# A nanobody against a bacterial peptidase M15A domain

The target is a bacterial peptidase M15A C-terminal domain-containing protein: MKYFKMSEFNCKETGENEMDIHFLRRLDRLRELCKFPFVINSGFRSKKHSVEKVKSMPGTHTMGIAADVKVLNASQRYKLLKHAYAMGFKGIGIAKGFVHVDDRVTESKSWIY

The starting nanobody is: QVQLQESGGGLVQPGGSLRLSCAASGDFISPYQVGWYRQAPGHQRELVAVKSDDGTEIYTESVKGRFTISRDNARKMVYLQMNSLKPEDTAVYYCNAARLVRYGGIRRREGYWGQGTQVTVSS

Numbering runs sequentially along each chain, without an antibody scheme. The nanobody's CDR1 and CDR2 gather around the target helix bearing I21, H22 and R25. Its framework lies against target K5, M6, T14 and N17, while CDR3 reaches target E18, D20, M63 and the D103–V105 loop. All structures and binding effects here are computed and would need testing at the bench.

Mutations always refer to the binder, and each variant is compared with the parent sequence, the best design up to that point.

## The CDR3 and CDR2 loops

The first variant combines G105->V, R107->A and R109->Y. G105 grazes target T106. R107 rests on target M63 and V105 and hydrogen-bonds to the D103 backbone, while R109 holds target E18 by a salt bridge and a backbone hydrogen bond. Owing to these mutations, the predicted complex weakens sharply. No reliable pose emerges, though losing both anchoring arginines is a plausible cause.

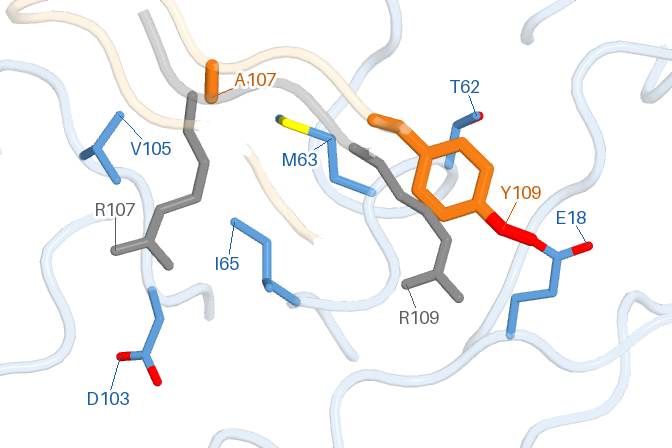
R109->Y and R107->A near target E18, M63 and V105, with old side chains gray, new ones orange and target residues blue. Only one of the repeated predictions is pictured each time, with dashes for its possible hydrogen bonds; only those that persist from model to model count as bonds in the text.

Next, R107->Y replaces that same arginine, and R108->K changes a neighbor that brushes target M63. Predicted affinity is about maintained, and the parent sequence stays. Y107 gives up the hydrogen bond but covers target M63, I65 and V105, while K108 makes no lasting contact. An aromatic ring seems an adequate substitute on this hydrophobic patch.

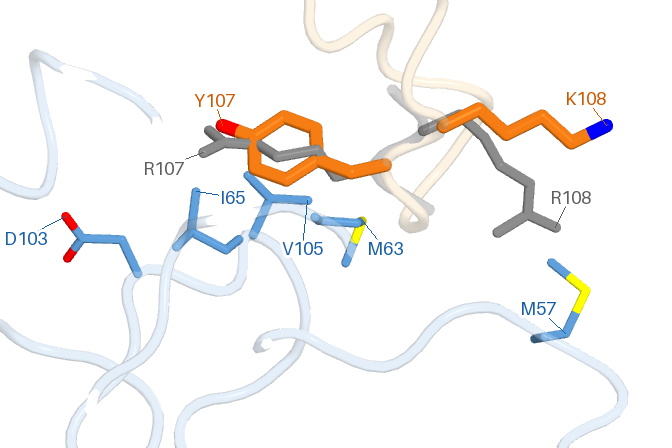
R107->Y and R108->K beside target M63, I65 and V105.

In CDR2, V50->L, D53->T and D54->N alter residues that respectively touch target I21, hydrogen-bond to H22 and pair with R25. What they produce is much weaker predicted binding. The variant cannot be placed with confidence; losing the charge opposite R25 is one possible reason.

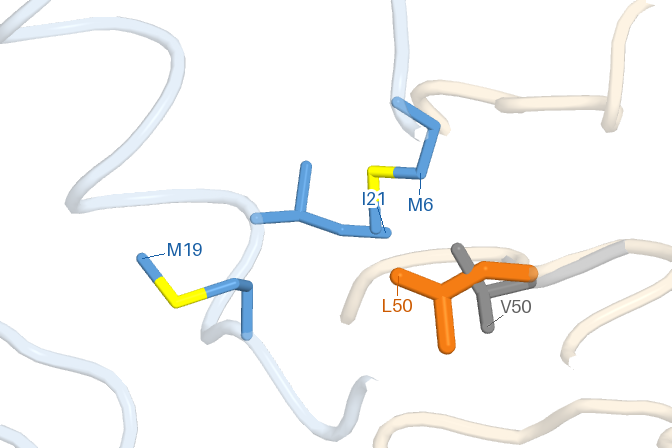
V50->L near target M6, M19 and I21, with the variant laid onto the earlier design's pose.

T56->I comes with I106->R. T56 lies against target I21 and R25 and hydrogen-bonds to the latter, whereas I106 has no stable partner. Predicted binding is improved, and both mutations enter the parent sequence. I56 keeps the packing without the hydrogen bond, and R106 only skims target M57, V105 and T106. Isoleucine may better suit I21 and the aliphatic stem of R25, though neither mutation is tested alone.

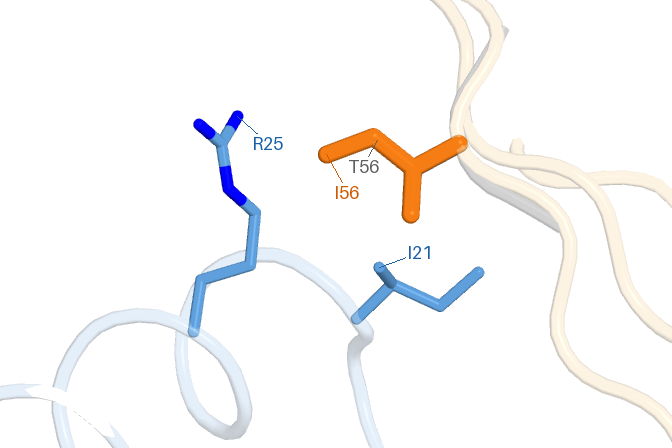
T56->I against target I21 and R25.

## Around target E18, M19 and D20

A98->R and G111->Q change residues with no consistent target contact, and R102->I changes one resting on target V105. This variant is predicted to be a stronger binder than the parent sequence, and all three are carried forward. R98 lies along target E18 and hydrogen-bonds to the M19 backbone, Q111 hydrogen-bonds to E18, and I102 stays on V105. R109 trades its backbone bond from target E18 to T62. Surrounding the glutamate with positive charge and hydrogen-bond donors probably helps.

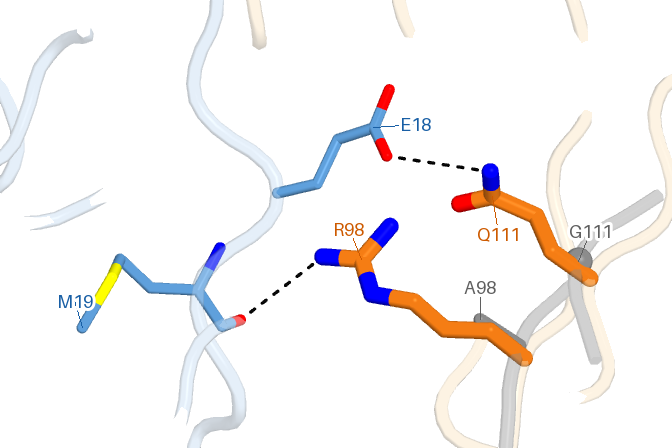
A98->R and G111->Q beside target E18 and M19.

R98->K and R107->N then replace the arginines on target E18 and M19 and on target M63, D103 and V105. Owing to this pair, the modelled complex weakens. K98 bonds to the target's E18 and M19 backbones but no longer packs on E18. N107 touches target M63 and R104 and bonds to the V105 backbone, and binder L100 moves from target D20 to I65. The smaller side chains may cover these surfaces less well.

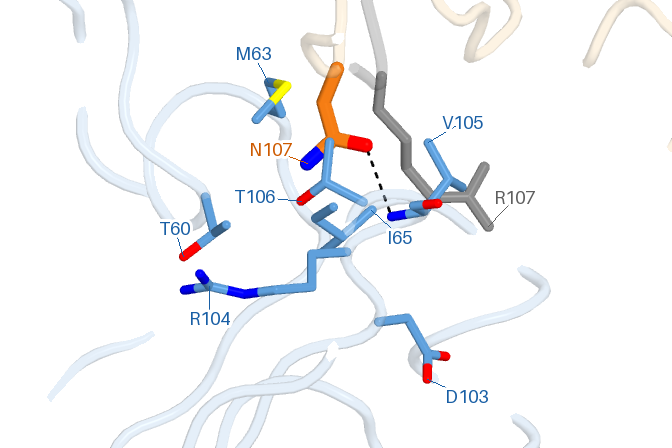
R107->N among target M63, D103, R104 and V105.

The next variant carries Q33->Y, L100->I and I102->K. Q33 touches target I21 and hydrogen-bonds to the M19 and I21 backbones; L100 sits on target D20, and I102 on target V105. Predicted affinity worsens greatly, and no dependable pose is found. A bulky tyrosine would probably struggle to reproduce the glutamine's bonds, but the other mutations may also contribute.

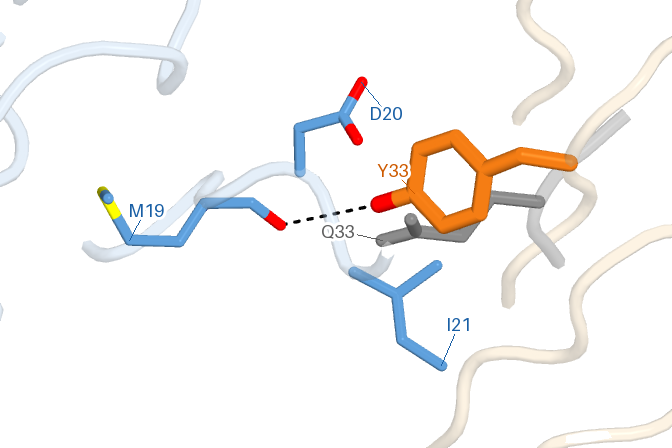
Q33->Y near target M19, D20 and I21.

D53->Y removes a hydrogen-bond partner of target H22, and R109->F removes the arginine engaging target E18, T62 and M63. The result is far weaker predicted binding. Y53 leans on H22, F109 merely grazes M63, and binder R98 swings from target E18 and M19 to the M63 backbone. Losing the salt bridge may unsettle the whole cluster around E18.

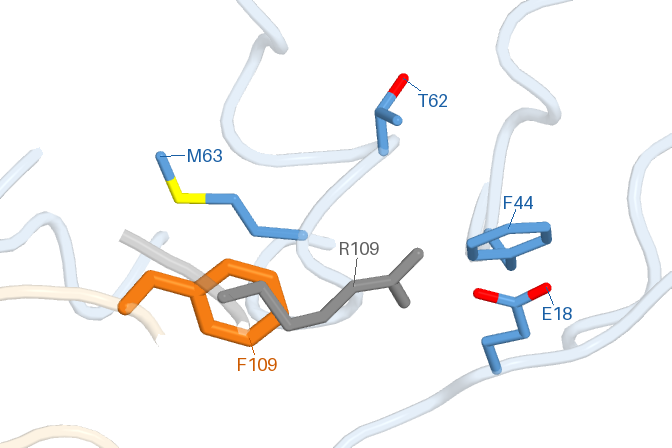
R109->F near target E18, T62 and M63.

## The surface around target M6, I21 and H22

I58->W enlarges a residue nestled against target M1, M6 and I21, while R109->H again replaces E18's salt-bridge partner. Predicted binding is severely impaired. W58 spreads over target M1, F4, K5, M6, F9 and L24 but leaves I21, as does binder S52. H109 hardly reaches E18. The broader hydrophobic contact either fits poorly or cannot offset the missing charge.

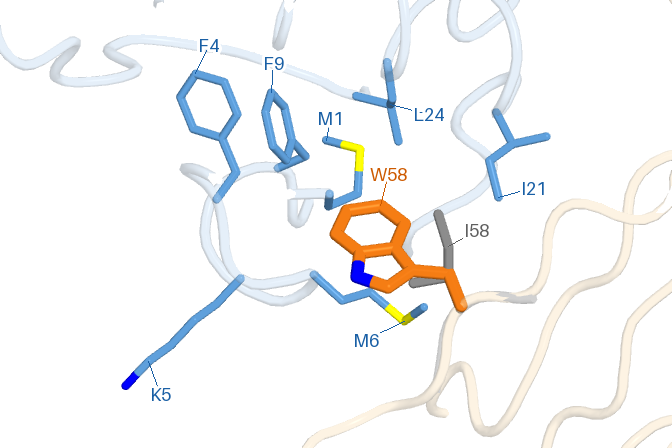
I58->W among target M1, F4, K5, M6, F9, I21 and L24.

Q33->H changes the glutamine bonded to the target's M19 and I21 backbones, and K51->L a residue at the fringe of I21. This variant is predicted to be a weaker binder than the parent sequence. H33 rests on target I21 and H22 without those bonds, L51 makes no stable contact, and binder I56 loses I21. The glutamine's amide probably provides something that ring packing cannot.

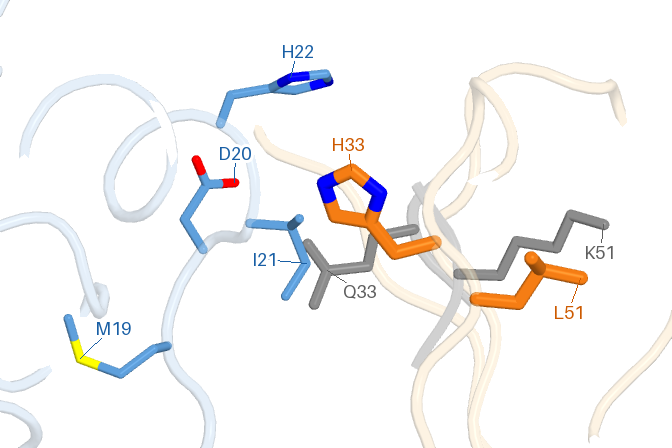
Q33->H and K51->L near target M19, I21 and H22.

D53->E, I58->L and Y103->V follow. D53 hydrogen-bonds to target H22, I58 touches target M1, M6 and I21, and Y103 has no regular partner. With these mutations, the predicted complex strengthens, and all three join the parent sequence. E53 both bonds to and packs against H22, L58 keeps M6 and I21, and V103 stays out of contact. Binder Q33 switches a bond from target M19 to D20, Y37 gains target E18, and R109 lets go of target T62. Glutamate's extra reach may help, but the credit cannot be divided.

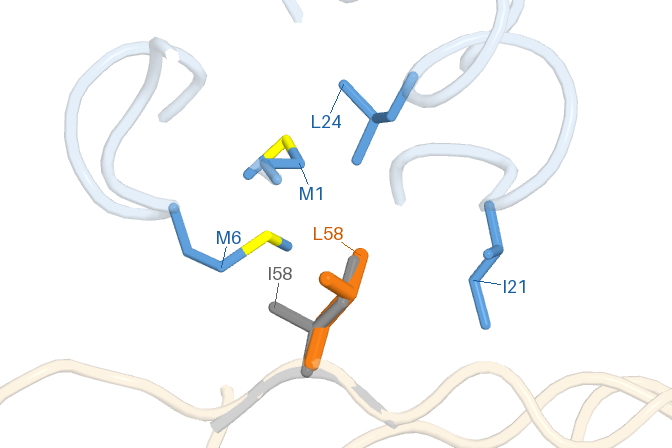
I58->L near target M1, M6, I21 and L24.

## The CDR3 arginines and their partners

R98->N shortens the residue on target E18 and M19, and R107->K replaces the one on target M63, D103 and V105. Predicted affinity drops steeply. K107 keeps D103 and V105 but loses M63, and N98 makes no lasting contact. Binder Q33 also loses target D20, and Y37 loses target N17 and E18. Asparagine appears too short to support this network.

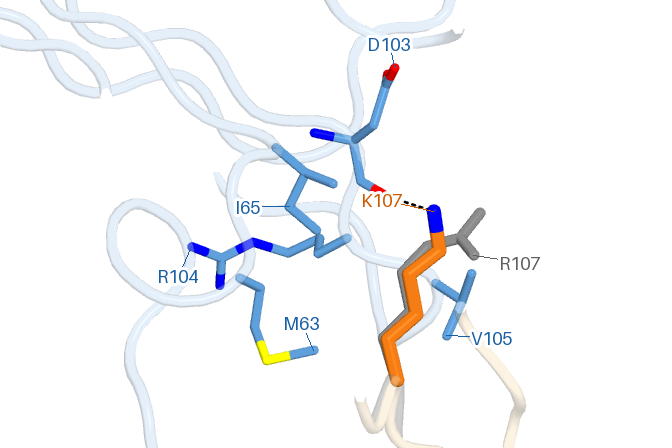
R107->K near target M63, D103 and V105.

L58->I restores the original residue against target M6 and I21, while R109->L and Q111->D replace partners of target E18. Together they produce much weaker predicted binding. I58 regains target M1, but L109 disengages and D111 puts a negative charge beside E18. Since isoleucine served well earlier, the lost salt bridge and new repulsion are the likelier causes.

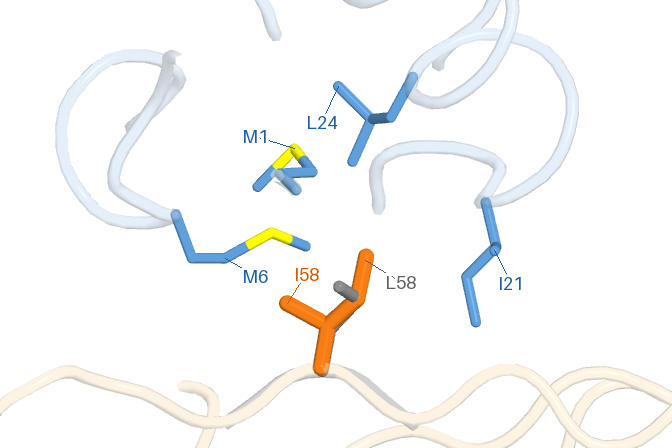
L58->I near target M1, M6, I21 and L24.

D54->L and R109->I replace the residues salt-bridged to target R25 and E18, and R107->K revisits the arginine on target M63, D103 and V105. Predicted binding is heavily impaired. K107 keeps those contacts this time, but L54 only brushes target H22 and I109 retains just M63. Losing both ion pairs is the simplest explanation.

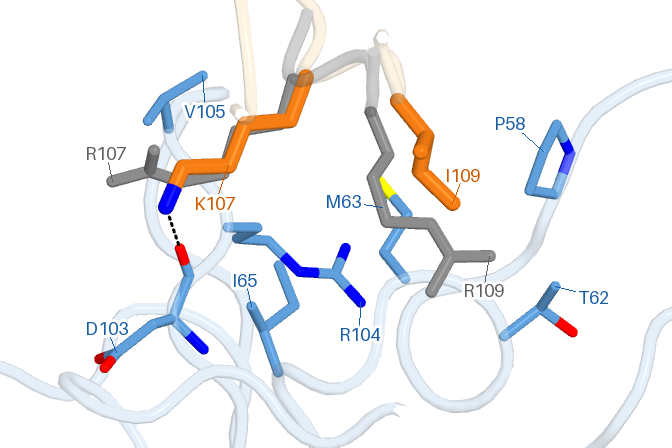
R107->K and R109->I near target M63, D103 and V105.

## Near target R25 and V105

I56->D, R98->K and I102->L change residues lying on target I21 and R25, on E18 and M19, and on V105, respectively. This variant is predicted to be a far weaker binder than the parent sequence. D56 keeps its packing and adds a salt bridge to R25, and L102 stays on V105, but K98 scarcely reaches its partners and binder L100 leaves target D20. The new ion pair may not repay the loss of R98 or the cost of burying charge beside I21.

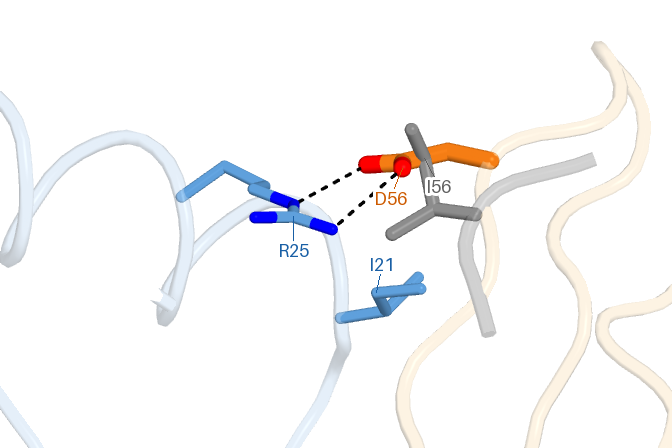
I56->D beside target I21 and R25.

V50->I enlarges a residue on target I21, G105->A changes one skimming target V105 and T106, and R107->P replaces the arginine bonded to the target's D103 backbone. Owing to these changes, the computed complex weakens. I50 still meets I21, A105 grazes T106, and P107 rests on target M63, V105 and T106. Binder Y37, L47 and L100 lose target E18, N17 and D20, respectively. Since Y107 managed without the D103 bond, a stiffer, shifted loop seems a better explanation.

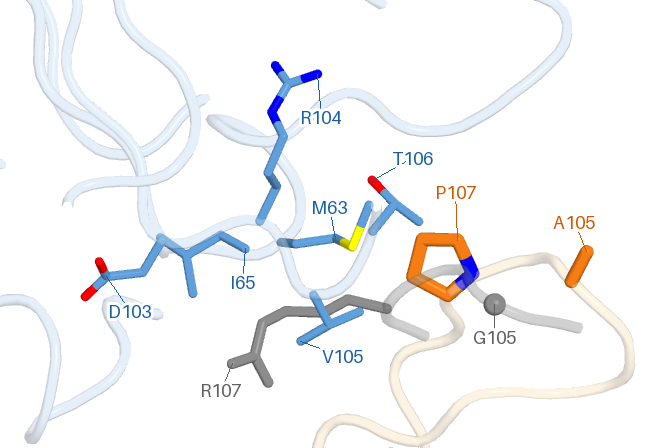
R107->P and G105->A near target M63, V105 and T106.

S52->T, D54->I and L100->I put β-branched side chains where the parent sequence meets target I21, R25 and D20. Predicted affinity is much worse, and no trustworthy pose remains. Both replacing D54 and introducing I100 have accompanied large losses before, so the cause is ambiguous.

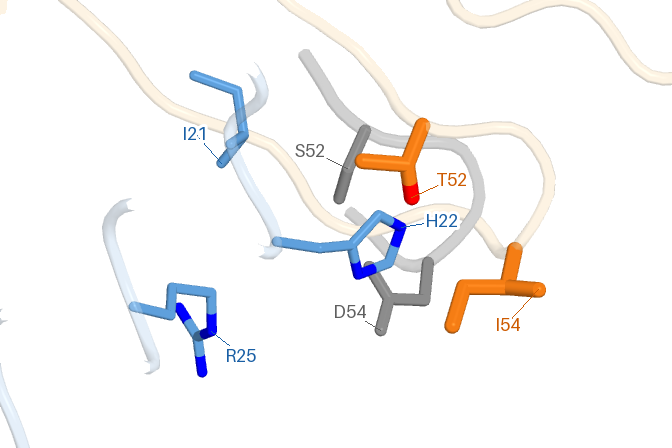
S52->T and D54->I near target I21, H22 and R25.

## What this target wants

The best design carries D53->E, T56->I, I58->L, A98->R, R102->I, Y103->V, I106->R and G111->Q. It has a confidently modelled interface and is predicted to bind far better than the start: QVQLQESGGGLVQPGGSLRLSCAASGDFISPYQVGWYRQAPGHQRELVAVKSEDGIELYTESVKGRFTISRDNARKMVYLQMNSLKPEDTAVYYCNARRLVIVGGRRRREQYWGQGTQVTVSS

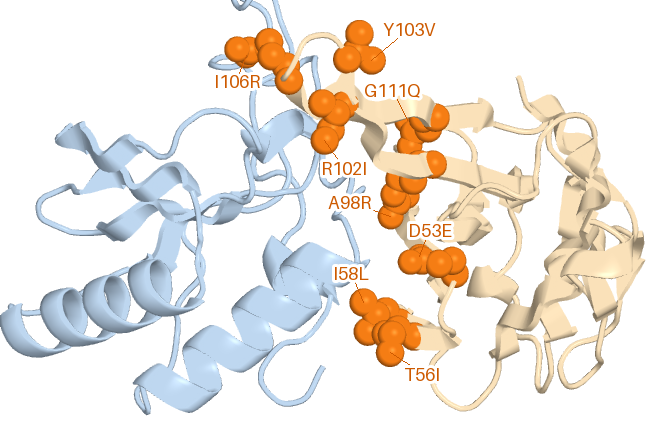
The final complex, with the target pale blue, the binder pale orange and side chains that differ from the start as orange spheres.

The predictions favor a compact, largely hydrophobic cover for target I21 and M6, made by binder V50, S52, I56 and L58, with Q33 hydrogen-bonding alongside. They also favor charge complementarity on either side: binder D54 against target R25, E53 on H22, and R98, R109 and Q111 around E18. Every variant replacing D54 or R109 fares far worse, and every one replacing R98 also loses ground, although other mutations always come with them. Over target M63 and V105, binder position 107 appears to want a large side chain, arginine or tyrosine.

The predictions argue against an acid beside target E18, rings at binder position 33, isoleucine at 100, and giving up either salt bridge for hydrophobic bulk.